The target is the probable 3-mercaptopyruvate sulfurtransferase (tum1) of Schizosaccharomyces pombe.

Target sequence: MFSVGKKISFILPIKGVLQKLKDNAQKTVLLDATWYLPTDTKNGKKEYLESRLPGAQYFDIDEAKDHKNPLPHMLPPADEFASYVGKLGIDRNTNVIIYDRKGFFSSPRVFWTFKVFGHEHVFLFPNAFNAWKTEGLELETGEPRTPKPVVYEGAKLNKDLVASFDDIVKVIESPDAAGVHIVDARAHERFLGNVPESRPGLASGHIPTSINIPFTETTAAGITAPKPEEDLEKVFSSHGLTDKSVPIITSCGSGVTASVLFAALKECGFKDVRVYDESWSGYGKRANEDSSLLATGP

Starting minibinder sequence: DKYVRIRISGVDPELLRKFAEMVIRIAEKYGVKVEIYVDGDTIEITLRGLSEDTAEWLIFELRWLAWELGIKVEVEFRKE

This is the structural model for those sequences.
Amino acid sequence: MFSVGKKISFILPIKGVLQKLKDNAQKTVLLDATWYLPTDTKNGKKEYLESRLPGAQYFDIDEAKDHKNPLPHMLPPADEFASYVGKLGIDRNTNVIIYDRKGFFSSPRVFWTFKVFGHEHVFLFPNAFNAWKTEGLELETGEPRTPKPVVYEGAKLNKDLVASFDDIVKVIESPDAAGVHIVDARAHERFLGNVPESRPGLASGHIPTSINIPFTETTAAGITAPKPEEDLEKVFSSHGLTDKSVPIITSCGSGVTASVLFAALKECGFKDVRVYDESWSGYGKRANEDSSLLATGP
Amino acid sequence: DKYVRIRISGVDPELLRKFAEMVIRIAEKYGVKVEIYVDGDTIEITLRGLSEDTAEWLIFELRWLAWELGIKVEVEFRKE
Repeated sequence: MFSVGKKISFILPIKGVLQKLKDNAQKTVLLDATWYLPTDTKNGKKEYLESRLPGAQYFDIDEAKDHKNPLPHMLPPADEFASYVGKLGIDRNTNVIIYDRKGFFSSPRVFWTFKVFGHEHVFLFPNAFNAWKTEGLELETGEPRTPKPVVYEGAKLNKDLVASFDDIVKVIESPDAAGVHIVDARAHERFLGNVPESRPGLASGHIPTSINIPFTETTAAGITAPKPEEDLEKVFSSHGLTDKSVPIITSCGSGVTASVLFAALKECGFKDVRVYDESWSGYGKRANEDSSLLATGP
Repeated sequence: DKYVRIRISGVDPELLRKFAEMVIRIAEKYGVKVEIYVDGDTIEITLRGLSEDTAEWLIFELRWLAWELGIKVEVEFRKE
């Protein structure tokens, strides 16, 4: 038993959100990070323009990315991140509270992005719209509020939160010596290699040594919230993840659902968690050309 | 009576079978009844016994699954 002291959660209930919004000593910005699949009939920006939590700004995952990289949703350069969030009125000292309309789907990706660039005052608000309504609070409609732009200083990529392809290769080549768990958030059939990948040129299967925890195992029904911490611990321990000090790298198709696992693991007190930002979109191409990079089956 | 209906055509039969198996597991998660109809290369899956909230959660999860598998699906929700 290693845990001592009181844990401070970055996942806020509505009471904690309202407390930070009332605090005049430190600015708080709500971010709507709603993102839907391209094939979905819904559009996150359109929904934001129709209604939002009062004063929320929209964080567009498809805009705040590396536009020079052909892979989907890659982290932007640090200076472009700083410029983007500064236009939303966010500086280094701003409390950032992130929600999405599904509850706990795309907001963890934005949470991770802020952490990667060294923003420590960042929080998640799952099930935000239901919680808001239950508290008797009204949504904001009409034209969104225009933030006063600020300068965001000191954005620097934290390599301790991001895994590279080279990091993955080191784990594969020396799995016992590395002592790192690679955790795949994708659907089980994709992990097994039992279905073709939707993107051309990607191998079907998984990273050797990796284990599969489809991200929906960590969420409540309908992905509205993470499971309670005690249930999350059961999920992780059933997959052999019990030592909170062992390094973990999360992966998925393109880095969105790997960030759901990142947030769930951090909530359970895992100390060293990184997201493999390329995920299968980058790795699967390499594995198609080099069979030593590919595993299939259980 | 409320239902979610999924219609898929023009997809490899093995992939259709795997998709249907996954839909059955999702339906069990939500406690809903599943009816499956197969006509040639077309599968129609109907999920019954659900509230509007459950339907929205099911539709999102089903669209996510279809996207992961590269399957185009037609999804509808109806109240009878």

All structures and binding outcomes described here are computational predictions, and none comes from an assay.

The first candidate changes K to N at position 18 and M to N at position 22, in the binder's first helix, and W to Y at position 64, in its second. The predicted outcome is an equally poor complex. Neither sequence can be placed reliably on the target, so there are no contacts to compare. The starting design remains the reference, the best design so far and the basis for the next candidate.

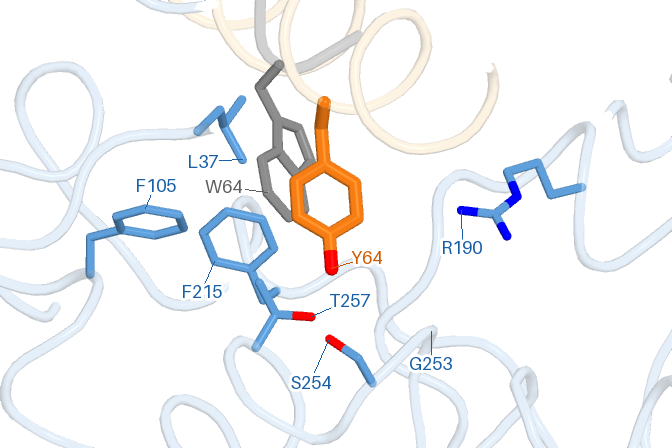
W to Y at binder position 64, with the old side chain in gray, the new one in orange and target residues, including L37, F105 and F215, in blue. Only one of the repeated predictions is pictured each time, with dashes for its possible hydrogen bonds; a bond that most other predictions lack is treated as absent in the text.

The next candidate changes M to E at position 22 and, along the second helix, T to L at position 54, E to Y at position 61 and W to Y at position 67. Computed against the reference, the outcome is strongly positive for binding. The binder now takes a defined position, with its Y61 against target T216 and its Y67 against the target loop residues L37, P38 and T39. Tyrosine, a ring with a polar tip, plausibly suits these partly polar surfaces. Binder E22 and L54 make no persistent contact, but no single change can be credited. All four are carried forward.

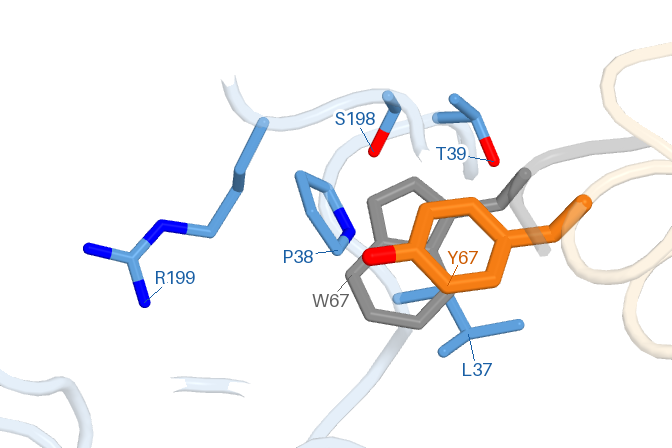
W to Y at binder position 67, with target L37, P38 and T39.

With K to R at position 18, K to R at position 29 and L to T at position 54, the binder is slightly impaired in predicted binding. Arginine at position 18 keeps the packing and salt bridge that lysine makes with target E189, and the other two positions have no lasting contact before or after. The contacts do not explain the small decline, and the reference stands.

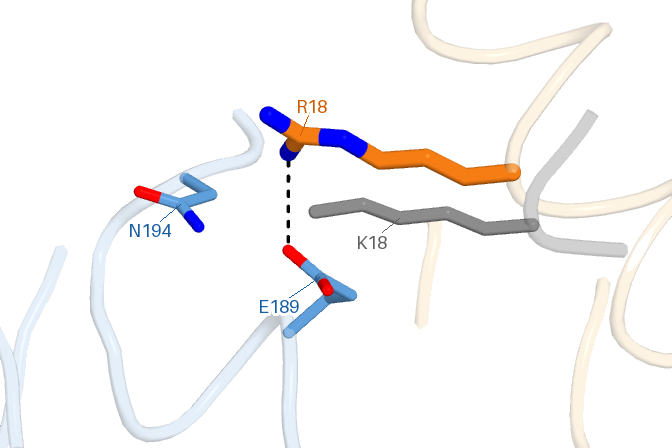
K to R at binder position 18, with target E189 and N194.

A candidate with K to E at position 29, D to E at position 39 and V to I at position 75 is predicted to bind about as strongly as the reference. These sites, in the first helix and the second and fourth strands, stay out of the interface. Elsewhere, binder L54 meets target G222 and binder R63 forms a salt bridge with target D40, while binder F60 leaves target K102. The changes are not kept.

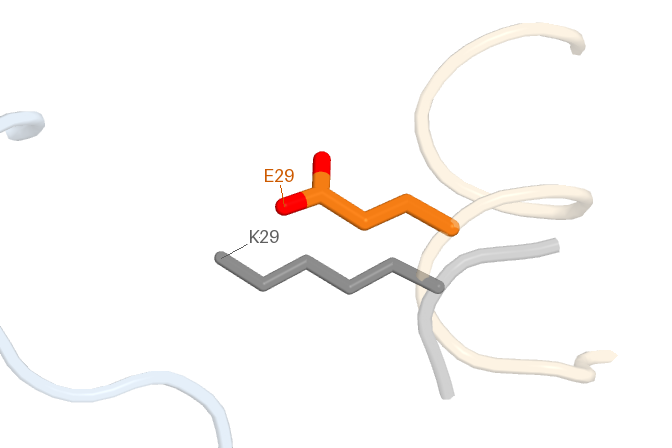
K to E at binder position 29, with no target residue near enough to show.

With D to Y at position 53, in the second helix, the modelled affinity is far lower than that of the reference. The aspartate only grazes target N130, whereas the tyrosine hydrogen-bonds to target K133. Binder Y30 gains hydrogen bonds to the backbone of target A221 and G222, but binder W57, W64 and E68 lose their packing against target A221, R186 and R190, respectively. The larger side chain may shift how the helix sits. The change is dropped.

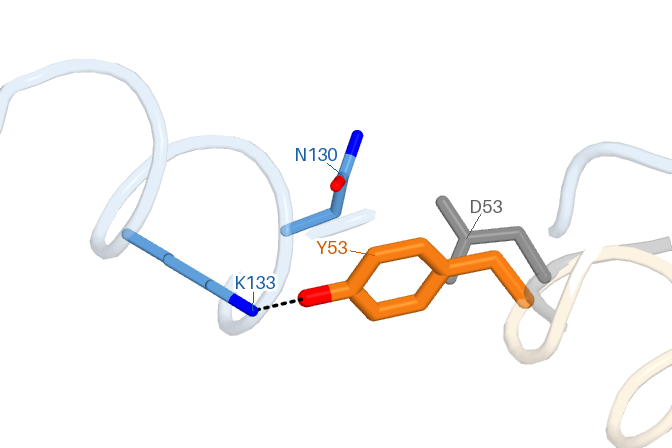
D to Y at binder position 53, with target N130 and K133.

T to K at position 42, in the third strand, is likely a slight improvement in predicted binding. Neither residue engages the target consistently, so the contacts offer no reason for the gain. This candidate becomes the reference.

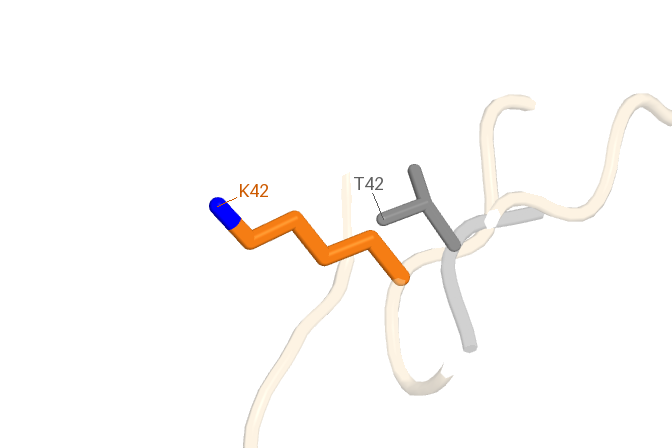
T to K at binder position 42, with no target residue close enough to draw.

Changing D to E at position 39 and D to G at position 41 leaves the modelled complex about as stable as before. The strand site and the nearby loop site both stay clear of the target, which fits the lack of effect. Neither change is retained.

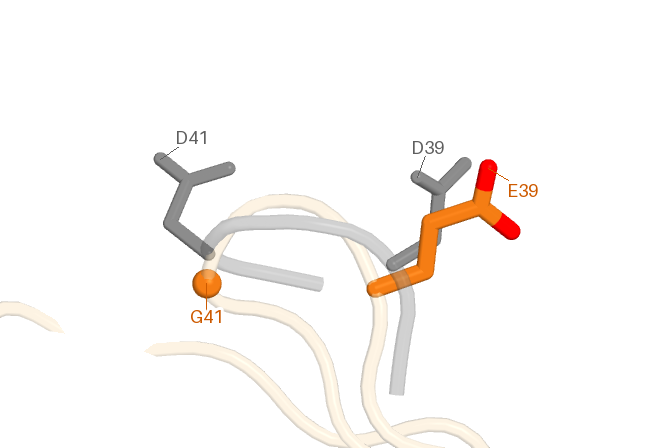
D to E at binder position 39 and D to G at position 41, with no target residue in range.

For D to N at position 53 with R to T at position 63, the computed outcome is strongly negative for binding. In the reference, binder D53 brushes target N130 and G222, and binder R63, on the same helix, lightly touches target L37, T39, D40 and T41. The candidate has no reliable placement at all. Losing a positive charge near target D40 may contribute, but the two changes cannot be separated. The reference is kept.

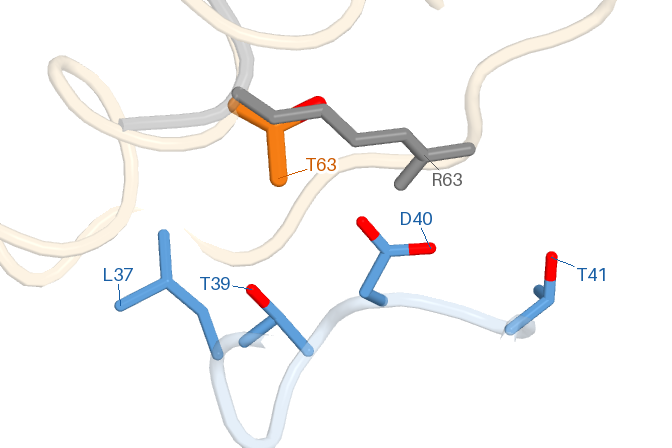
R to T at binder position 63, with target L37, T39, D40 and T41.

Carrying D to Y at position 53, now alongside K42, the binder is greatly impaired in predicted binding. In place of the aspartate's glancing contacts, the tyrosine hydrogen-bonds to target N127, T224 and the backbone of I223, and lies against G222 and I223. Binder Y30 gains a hydrogen bond to the target A221 backbone, binder F60 trades target F215 for Y36, and binder W64 loses target R186. Added hydrogen bonds evidently do not ensure a better prediction, and the change is discarded.

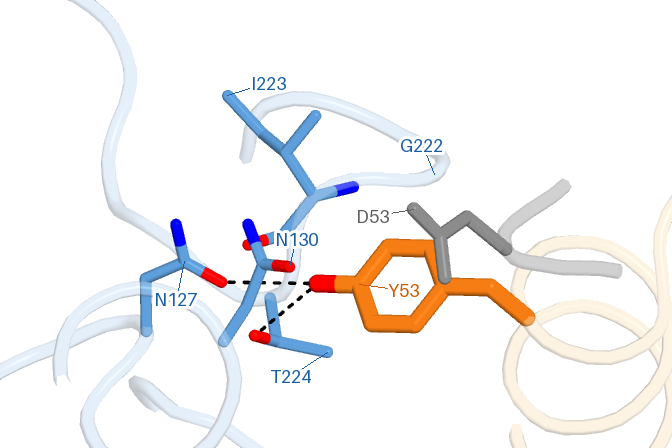
D to Y at binder position 53, with target N127, N130, G222, I223 and T224.

A candidate combining K to E at position 29, D to Y at position 53 and L to T at position 54 is expected to bind slightly more strongly than the reference. Here binder Y53 hydrogen-bonds to target N127 and rests on N130. Position 54 gives up a faint contact with target G222, and position 29 remains off the interface. Binder Y30 again bonds to the target A221 backbone, and binder F60 gains target Y36 and I223.

The same contacts with target F215 and R186 are lost as in the preceding candidate, so those losses alone cannot explain its decline. A smaller neighbor at position 54 may let the tyrosine settle differently, although the charge reversal at position 29 could also matter. All three changes enter the reference.

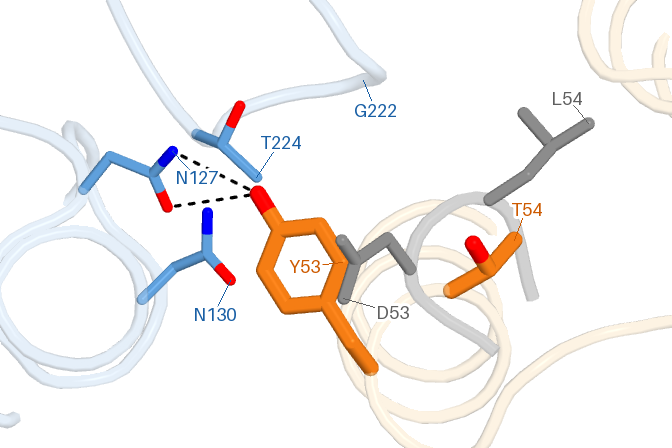
D to Y at binder position 53 and L to T at position 54, with target N127, N130, G222 and T224.

With L to M at position 69, in the second helix, the computed affinity appears about the same. Leucine sits against target E189, whereas the more flexible methionine only skims E189 and V195. New packing of binder Y53 on target N127 and binder E68 on target R190 may compensate. The reference keeps leucine.

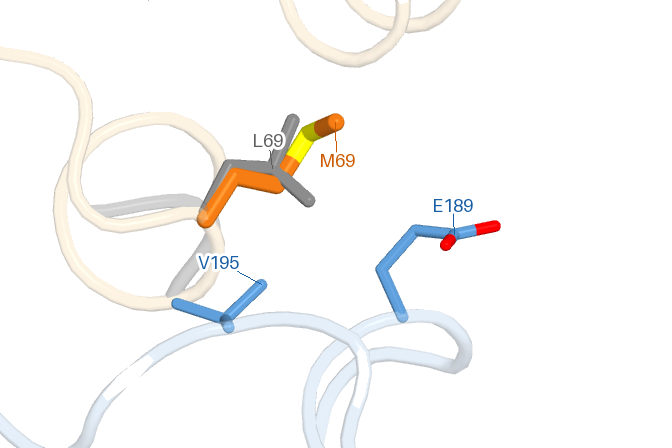
L to M at binder position 69, with target E189 and V195.

D to N at position 12, in a loop, is likely neutral for predicted binding. The aspartate has no regular partner on the target, and the asparagine just reaches target N194. Binder Y53 and E68 gain packing on target N127 and R190, respectively, while binder Y61 loses target G222. The change is not adopted.

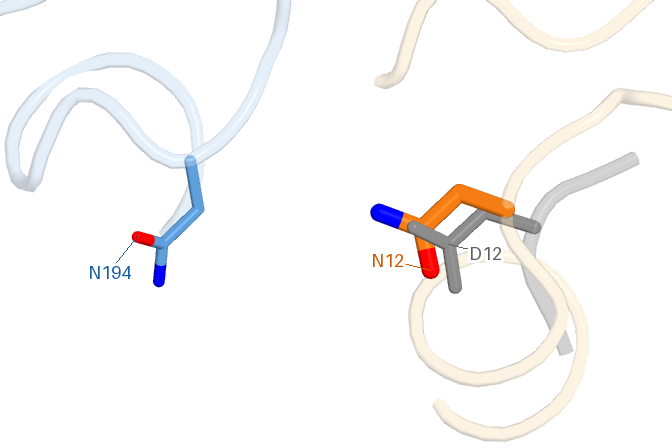
D to N at binder position 12, with target N194.

Changing G to N at position 40 and D to G at position 41 leaves the predicted stability of the complex essentially unchanged. Neither loop position holds a target contact before or after. Binder E68 gains packing on target R190, and binder Y30 loses packing on target A221. The reference stands.

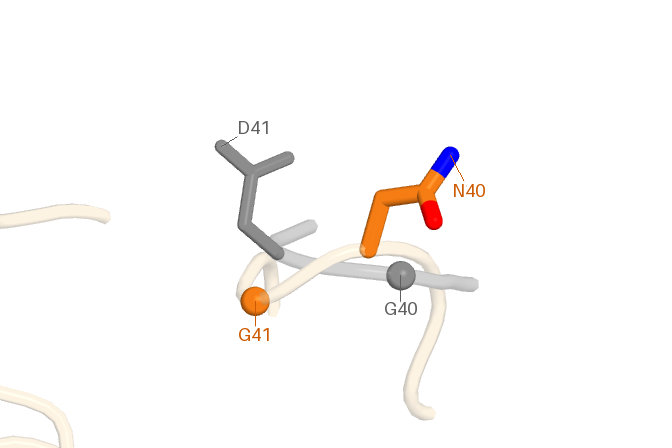
G to N at binder position 40 and D to G at position 41, with no target residue nearby.

For D to G at position 41 alone, the computed outcome is flat for binding. The site stays away from the target, and added packing of binder Y53 on target N127 and binder E68 on target R190 brings no evident benefit. The change is not kept.

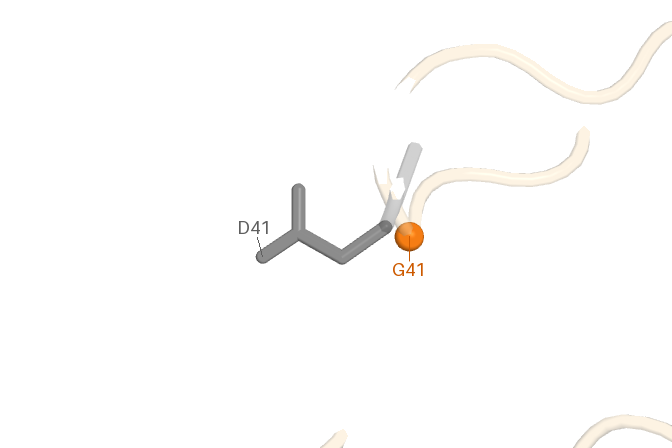
D to G at binder position 41, with no target residue close enough to appear.

The best design overall is therefore the reference that carries E22, E29, K42, Y53, Y61 and Y67, with position 54 back at its original threonine. It is predicted to bind far better than the starting design, through a confidently modelled interface.

Best design sequence: DKYVRIRISGVDPELLRKFAEEVIRIAEEYGVKVEIYVDGDKIEITLRGLSEYTAEWLIFYLRWLAYELGIKVEVEFRKE

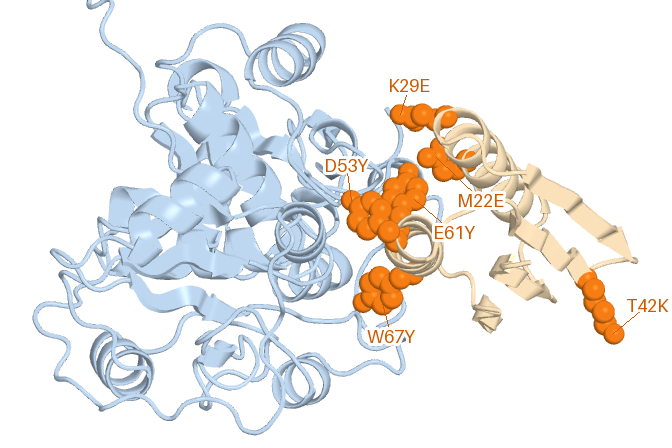
The whole final complex, with the target in pale blue, the binder in pale orange and side chains that differ from the start as orange spheres.

Against this target, the predictions favor a second helix lined with aromatic side chains. Binder Y53 meets target N127 and N130, W57 lies on target A221, G222 and T224, and F60 on target Y36, K102, F105 and I223. Binder Y61 covers target T216 and G222, W64 covers target L37, A187, F215 and T216, and Y67 covers the target loop from L37 to T39. Polar groups complete the interface: acidic binder E68 pairs with target R190 and hydrogen-bonds to the A187 backbone, basic binder K18 pairs with target E189, and binder Y30 hydrogen-bonds to the target A221 backbone. Binder L15 and L69 add aliphatic packing around target E189. Most of these preferences are inferred from modelled contacts and are not tested by single changes.

The predictions disfavor replacing binder D53 and R63 together with asparagine and threonine. They also disfavor Y53 in a binder that retains K29 and L54, while accepting it alongside E29 and T54, so bulk at this position is best judged with the rest of the sequence. The changes tried at binder positions 12, 39 to 41, 69 and 75 offer no predicted gain.